# A minibinder for a bacterial 4Fe-4S Mo/W bis-MGD-type domain

The starting design was an 85-residue minibinder that rested two helices and a strand against its target, a bacterial 4Fe-4S Mo/W bis-MGD-type domain-containing protein.

Target sequence: MKELTCIVCPNGCVLHVEGEPGSFKVTGNQCKRGADFAAAEMTHPVRSVCSTAATVFPDVPVIPVRVSKEIPKERIFDVMEEINKIVVSERVKRGTVLIKDVLGLGADVIATSSILSEQE

Starting design: GRRWRVYFIDVKTGKVLAEEVVEEPAEVAEEADARRPSDDLIDAAFRVNLRLAEERGLPPNVLIMPFIESASEESFRIASELANQ

The predicted pose of the binder on its target:
Amino acid sequence: MKELTCIVCPNGCVLHVEGEPGSFKVTGNQCKRGADFAAAEMTHPVRSVCSTAATVFPDVPVIPVRVSKEIPKERIFDVMEEINKIVVSERVKRGTVLIKDVLGLGADVIATSSILSEQE
Amino acid sequence: GRRWRVYFIDVKTGKVLAEEVVEEPAEVAEEADARRPSDDLIDAAFRVNLRLAEERGLPPNVLIMPFIESASEESFRIASELANQ
């Protein structure tokens, strides 16, 4: 049995997890999302990642980006290396895909701000 | 809106450079992405990042990891583990 603190909602439920991959039994959760979190953490932890990408624009040297879906925890720095290779040379808007299917993980890297495309 | 504990992490070392509480703007949708911050929260955290870079000399190129604030002990553990990878 393993004990985790749920990070998916304000309740902060203390979760108890036992069993094997594919059939984990989770108790202590007040919602399904806590059980899902615990099962993932016990098998293949995933994380939502946000970062910054460089631009050629002196007034806005970096912009925020995110992955389109959670990625494996052990791949975070690999994904960050790919993001660090980006140099945004167009005035992109929120939702622009900067990397499609990064490292074959099934997640895109997406600009989350229109700050570059905004006009005074 | 939801309150998030946001860690700003060195992209080279995985070390936590700063930790701030950021409030998500009020009109956040609560669908299948409950574990994921809205783009409005990410933009707010990014603006904090720019302020920290300007005021404290922290690098502007960071990993931004938001966690719902109620899980602060677990969120710190998760954020700190990156330095060991």

The binder's third strand paired with the target's backbone at Cys50. Its first helix lay across target Pro64, Arg66 and Thr112, while its second reached from target Ile7 to Phe77. Binder loops flanked the target's Cys6–Pro10 loop. All structures and outcomes here were computed, with a structure prediction model's interface score standing in for an assay.

## The first helix and flanking loops

The first mutant changed isoleucine 42 to glutamate, serine 70 to tryptophan and leucine 82 to isoleucine, and was a far poorer predicted binder than the start. The model could not place it reliably. Binder Ile42 had rested against target Cys50, Arg66 and Thr112, so burying a charge there may have been costly, but the edits were not separated.

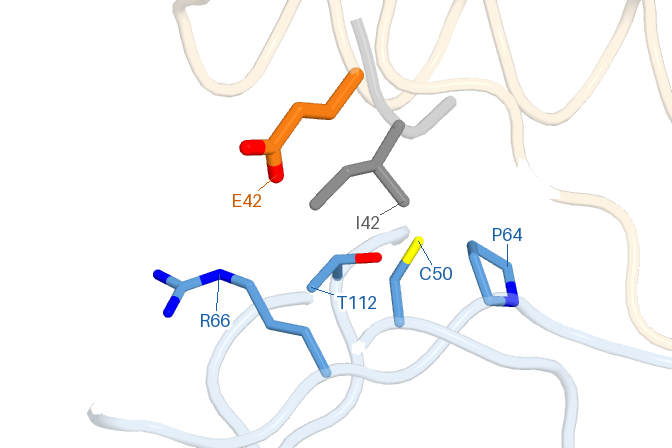
Isoleucine 42 (old side chain, gray) to glutamate (new, orange), with target Cys50, Pro64, Arg66 and Thr112 in blue. Dashes in these pictures mark polar contacts in a single prediction; the description keeps to bonds found in a majority of the models.

Changing aspartate 43 to asparagine gave a mutant that ranked better and became the current lead. The aspartate had hydrogen-bonded to target Ser113. The asparagine lay against Ser113 and bonded instead to Thr112, including its backbone. An amide can donate hydrogen bonds as well as accept them, which probably suited this target loop.

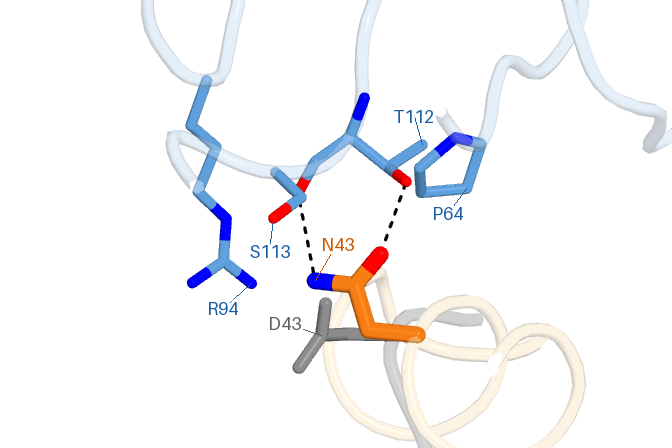
Aspartate 43 to asparagine, beside target Arg94, Thr112 and Ser113.

Computed binding fell steeply with arginine 35 to asparagine, asparagine 61 to methionine and serine 70 to alanine. Binder position 35 gained backbone hydrogen bonds but lost its salt bridge to target Glu70, and Ala70 lacked the hydroxyl that had bonded to target Pro10. Position 61 made little contact either way, so the lost polar interactions seemed the likelier cause.

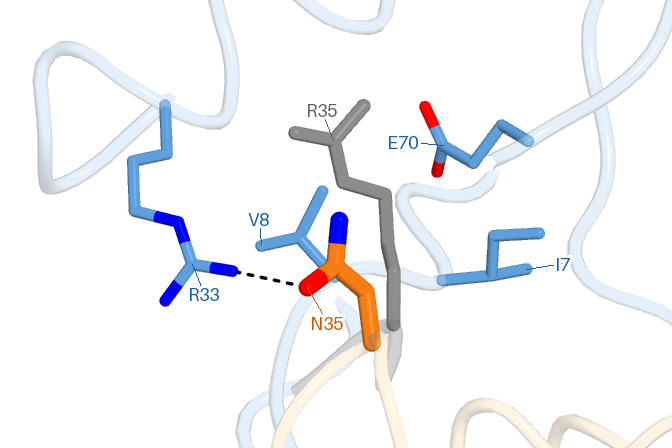
Arginine 35 to asparagine, with target Ile7, Val8, Arg33 and Glu70.

Phenylalanine 46 to tyrosine left the ranking essentially unchanged and was not kept. Both rings reached from the first helix to target Thr52, Val62, Ile63 and Pro64. The hydroxyl added a bond to that valine's backbone, perhaps only repaying the cost of leaving water.

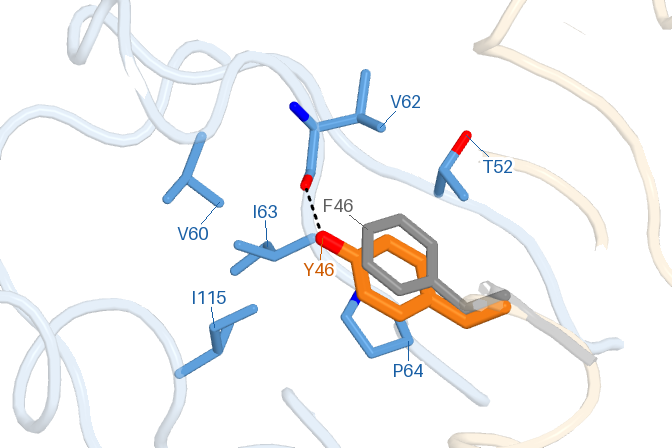
Phenylalanine 46 to tyrosine, against target Thr52, Val62, Ile63 and Pro64.

Two loop edits, glycine 14 to lysine and alanine 34 to phenylalanine, came out ahead in the prediction and were carried forward. Lys14 leaned on target Phe77, which glycine had hardly reached. Phe34 kept the backbone bond to target Val8 and extended alanine's contact with Val8 and Cys9 to Pro10. Either gain in covered surface could have helped.

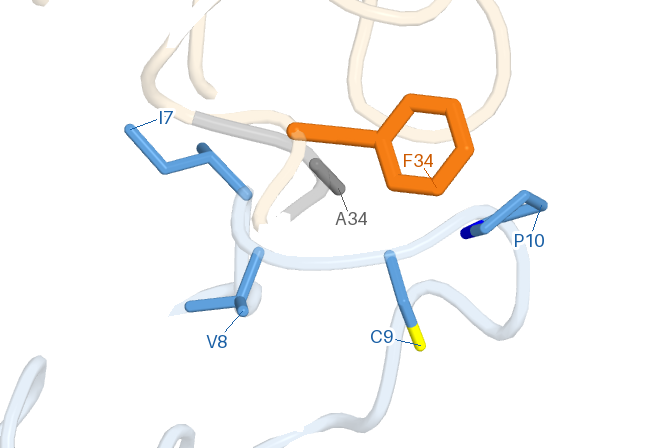
Alanine 34 to phenylalanine, beside target Ile7, Val8, Cys9 and Pro10.

## The third strand and its surroundings

The mutant with phenylalanine 67 to leucine scored below the current lead. The aromatic ring had lain against target Ile7, whereas leucine only grazed it. Hydrophobic character was apparently insufficient without the ring's reach and breadth.

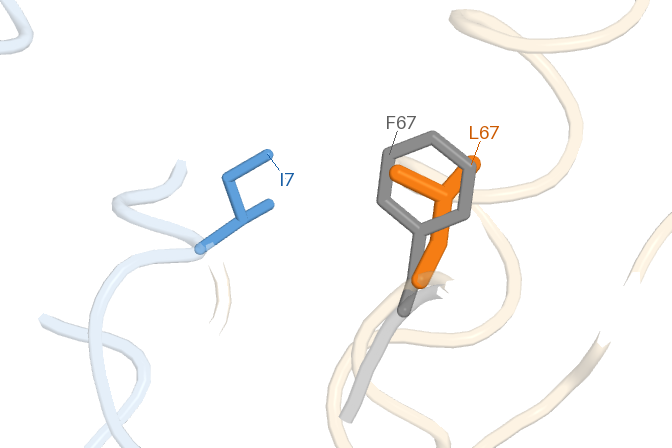
Phenylalanine 67 to leucine, next to target Ile7.

Leucine 63 to isoleucine ranked about level, so leucine stayed. The new side chain retained target Phe77 and Met80 but gave up Val49 and Ile76. This hydrophobic patch seemed to tolerate a change in branching.

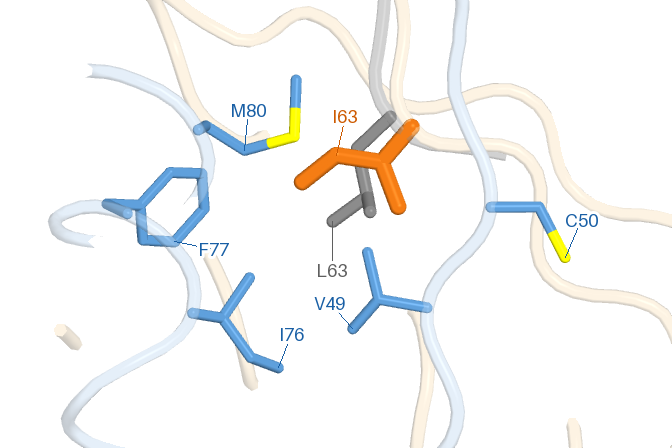
Leucine 63 to isoleucine, among target Val49, Ile76, Phe77 and Met80.

Valine 62 to methionine with alanine 71 to histidine produced a better predicted binder, and both edits entered the current lead. Binder position 62 made the same backbone bond to target Ser51 as before. His71 kept alanine's contact with target Ile7 and added a hydrogen bond to the backbone of Cys9. That bond was a plausible source of the gain, although neither edit was tested alone.

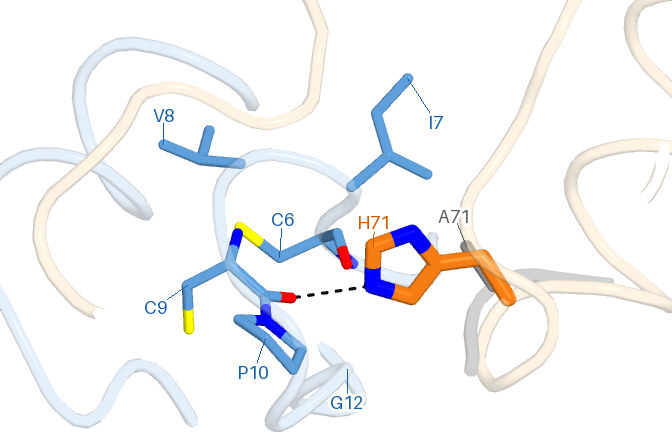
Alanine 71 to histidine, beside the target's Cys6–Pro10 loop.

The mutant combining isoleucine 68 to lysine with glutamate 74 to serine ranked far worse. Ile68 had brushed target Pro10, while lysine found no stable partner. In the second helix, Glu74 had lain along target Thr5 and Ile7, but serine offered only a hydrogen bond to Thr5. Lost packing, an unpaired charge or both may have been responsible.

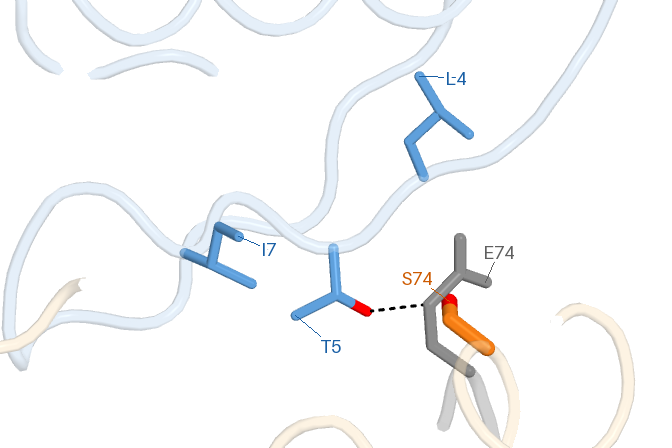
Glutamate 74 to serine, with target Leu4, Thr5 and Ile7.

With arginine 36 to isoleucine, isoleucine 42 to valine and isoleucine 68 to leucine, computed binding went up, and all three were retained. Leu68 settled against target Pro10, and the smaller Val42 still met target Cys50, Arg66 and Thr112. Ile36 gave up a salt bridge to target Glu70 for only glancing contacts. A better fit at 42 or 68 may have outweighed that loss.

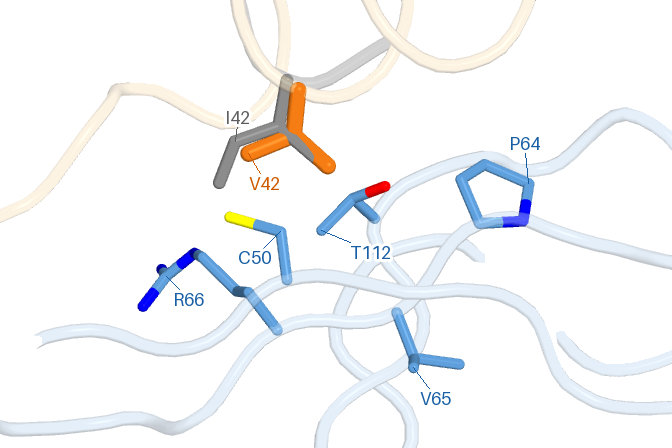
Isoleucine 42 to valine, facing target Cys50, Pro64, Arg66 and Thr112.

## The target's Pro64 patch and cysteine loop

Phenylalanine 46 to tryptophan, paired with serine 70 to tryptophan, came out behind in the prediction. Trp46 bonded to the backbone of target Val62 and reached Ile115, but no longer packed against Thr52 or Val62. Trp70 touched target Gly12, where serine had skimmed Pro10. Since tyrosine had preserved both packing and rank, the larger ring at 46 may have fitted less well, though Trp70 could also have contributed.

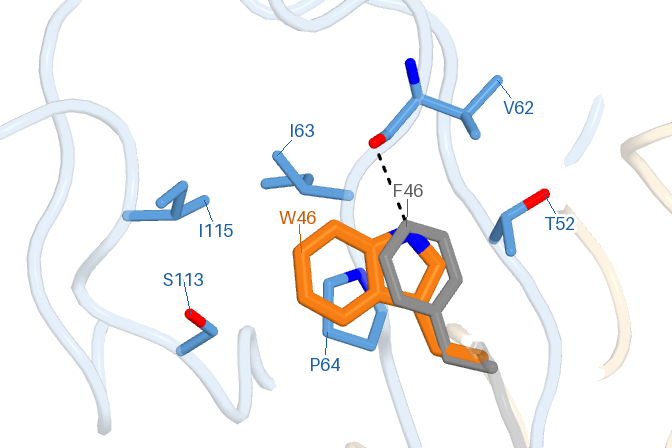
Phenylalanine 46 to tryptophan, near target Thr52, Val62, Pro64 and Ile115.

Leucine 68 to lysine with histidine 71 to glycine scored far below the current lead. Gly71 lost histidine's hold on target Ile7 and Cys9. Lys68 left target Pro10, instead touching Ile7 and bonding to the backbones of Cys6 and Cys9. These new bonds apparently could not compensate. Both mutants containing Lys68 fared badly, but each carried a second edit.

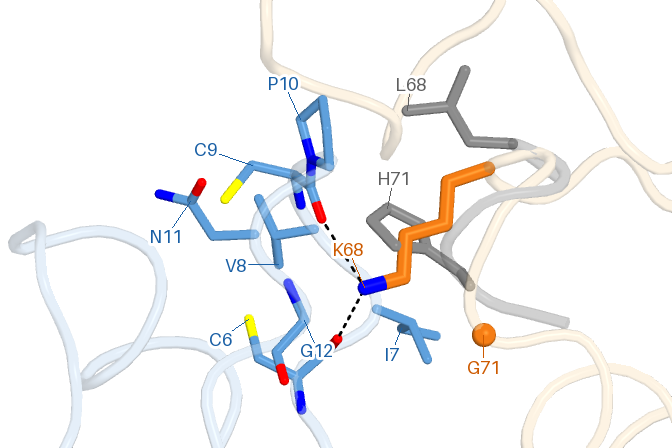
Leucine 68 to lysine and histidine 71 to glycine, along target Cys6–Gly12.

The next mutant, with phenylalanine 34 to methionine, arginine 35 to lysine and asparagine 49 to leucine, was a poorer predicted binder. Met34 held on to target Val8 but released Cys9 and Pro10. Lys35 still touched target Glu70, without arginine's salt bridge or its contact with Ile7 and Val8. Closer packing of Leu49 against target Thr52 did not appear to offset these losses.

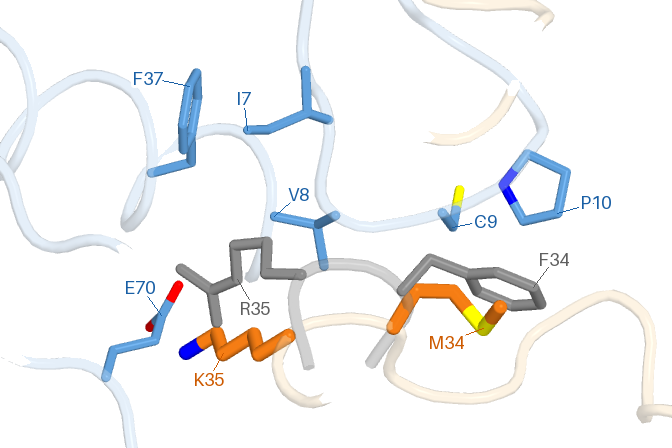
Phenylalanine 34 to methionine and arginine 35 to lysine, with target Ile7–Pro10 and Glu70.

## The rim and the target's Cys50 strand

Alanine 32 to valine with glutamine 85 to aspartate sent computed binding sharply down. Binder position 32 kept its backbone bond to target Arg33. The terminal Gln85 had lain against target Lys73 and bonded to its backbone, while the shorter aspartate scarcely reached it despite the complementary charge. These modest changes did not readily explain so large a drop.

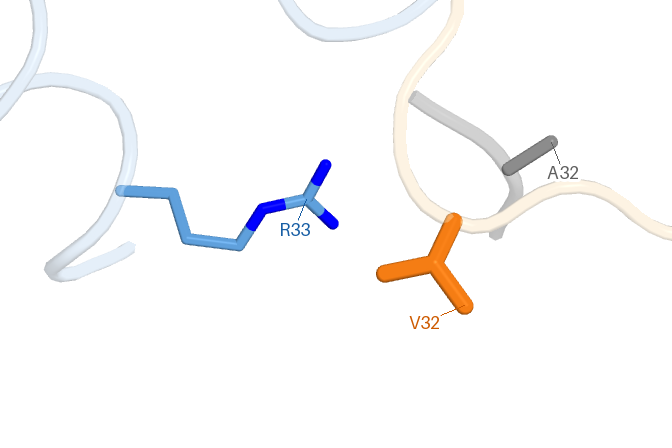
Alanine 32 to valine, beside target Arg33.

A mutant carrying aspartate 39 to isoleucine, asparagine 61 to leucine and isoleucine 64 to valine ranked worse. Ile39 forfeited salt bridges to target Arg66 and Arg94, plausibly the main cost beside two positive charges. However, Leu61 also loosened contact with target Asn84, and Val64 lost Ser51 while staying paired with Cys50.

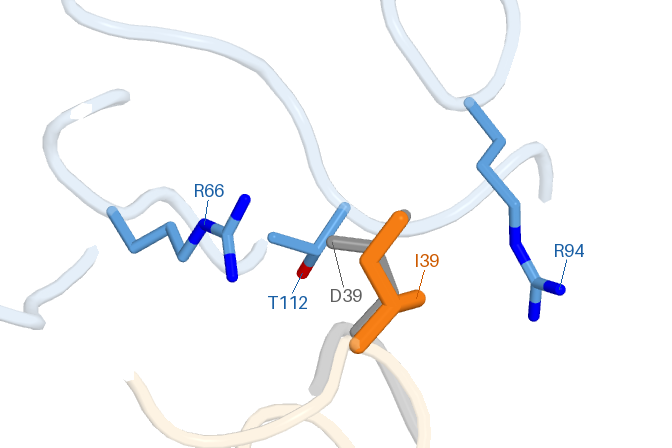
Aspartate 39 to isoleucine, with target Arg66, Arg94 and Thr112.

Valine 42 to isoleucine with isoleucine 64 to leucine finished behind the current lead in the prediction. The restored Ile42 met the same target residues as valine. Leu64 kept its backbone pairing with target Cys50 but, like Val64, lost contact with Ser51. The shared loss suggested that isoleucine's shape mattered at 64, though crowding at 42 remained possible.

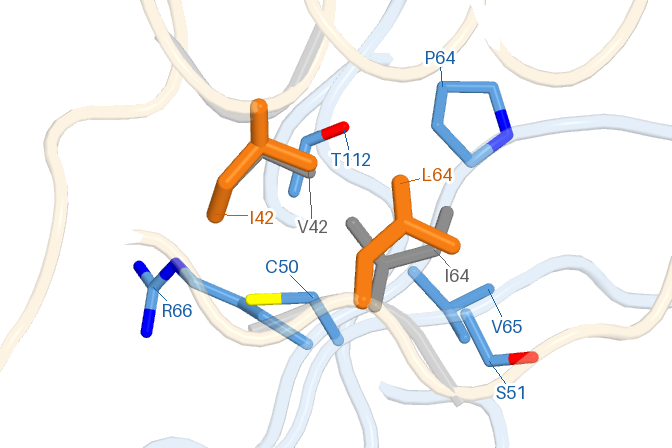
Valine 42 to isoleucine and isoleucine 64 to leucine, near target Cys50, Ser51, Arg66 and Thr112.

## The interface as a whole

The best design was the mutant that introduced Ile36, Val42 and Leu68, having inherited Lys14, Phe34, Asn43, Met62 and His71. It was a far better predicted binder than the start, and its interface was modelled with confidence.

Final design: GRRWRVYFIDVKTKKVLAEEVVEEPAEVAEEADFRIPSDDLVNAAFRVNLRLAEERGLPPNMLIMPFLESHSEESFRIASELANQ

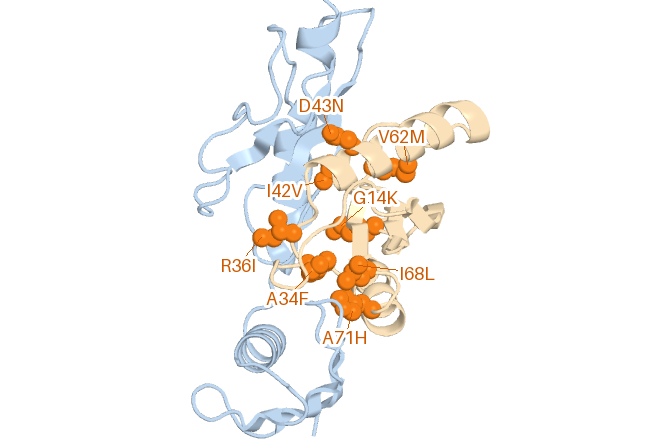
The final complex, with the target pale blue, the binder pale orange and side chains that differ from the start as orange spheres.

The predictions favored a binder that paired a strand with target Cys50 and closely covered the target's Cys6–Pro10 loop. Around that loop they preferred aromatic Phe34 and Phe67, nonpolar Leu68, hydrogen-bonding His71 and the long side chains of Arg35 and Glu74. The strand did best with Ile64 and accepted leucine or isoleucine at 63. On the first helix, the preferred pattern was an acid at 39 facing two target arginines, a compact hydrophobic residue at 42, an amide at 43, and phenylalanine or tyrosine at 46.

Only the conclusions for 43, 46, 63 and 67 rested on single edits. The combined edits argued, less certainly, against glutamate at 42, lysine at 68, tryptophan at 46 or 70, and shorter side chains at 35, 71, 74 or 85. Added hydrogen bonds did not ensure better computed binding, and several mutants that gained them while losing packing ranked worse.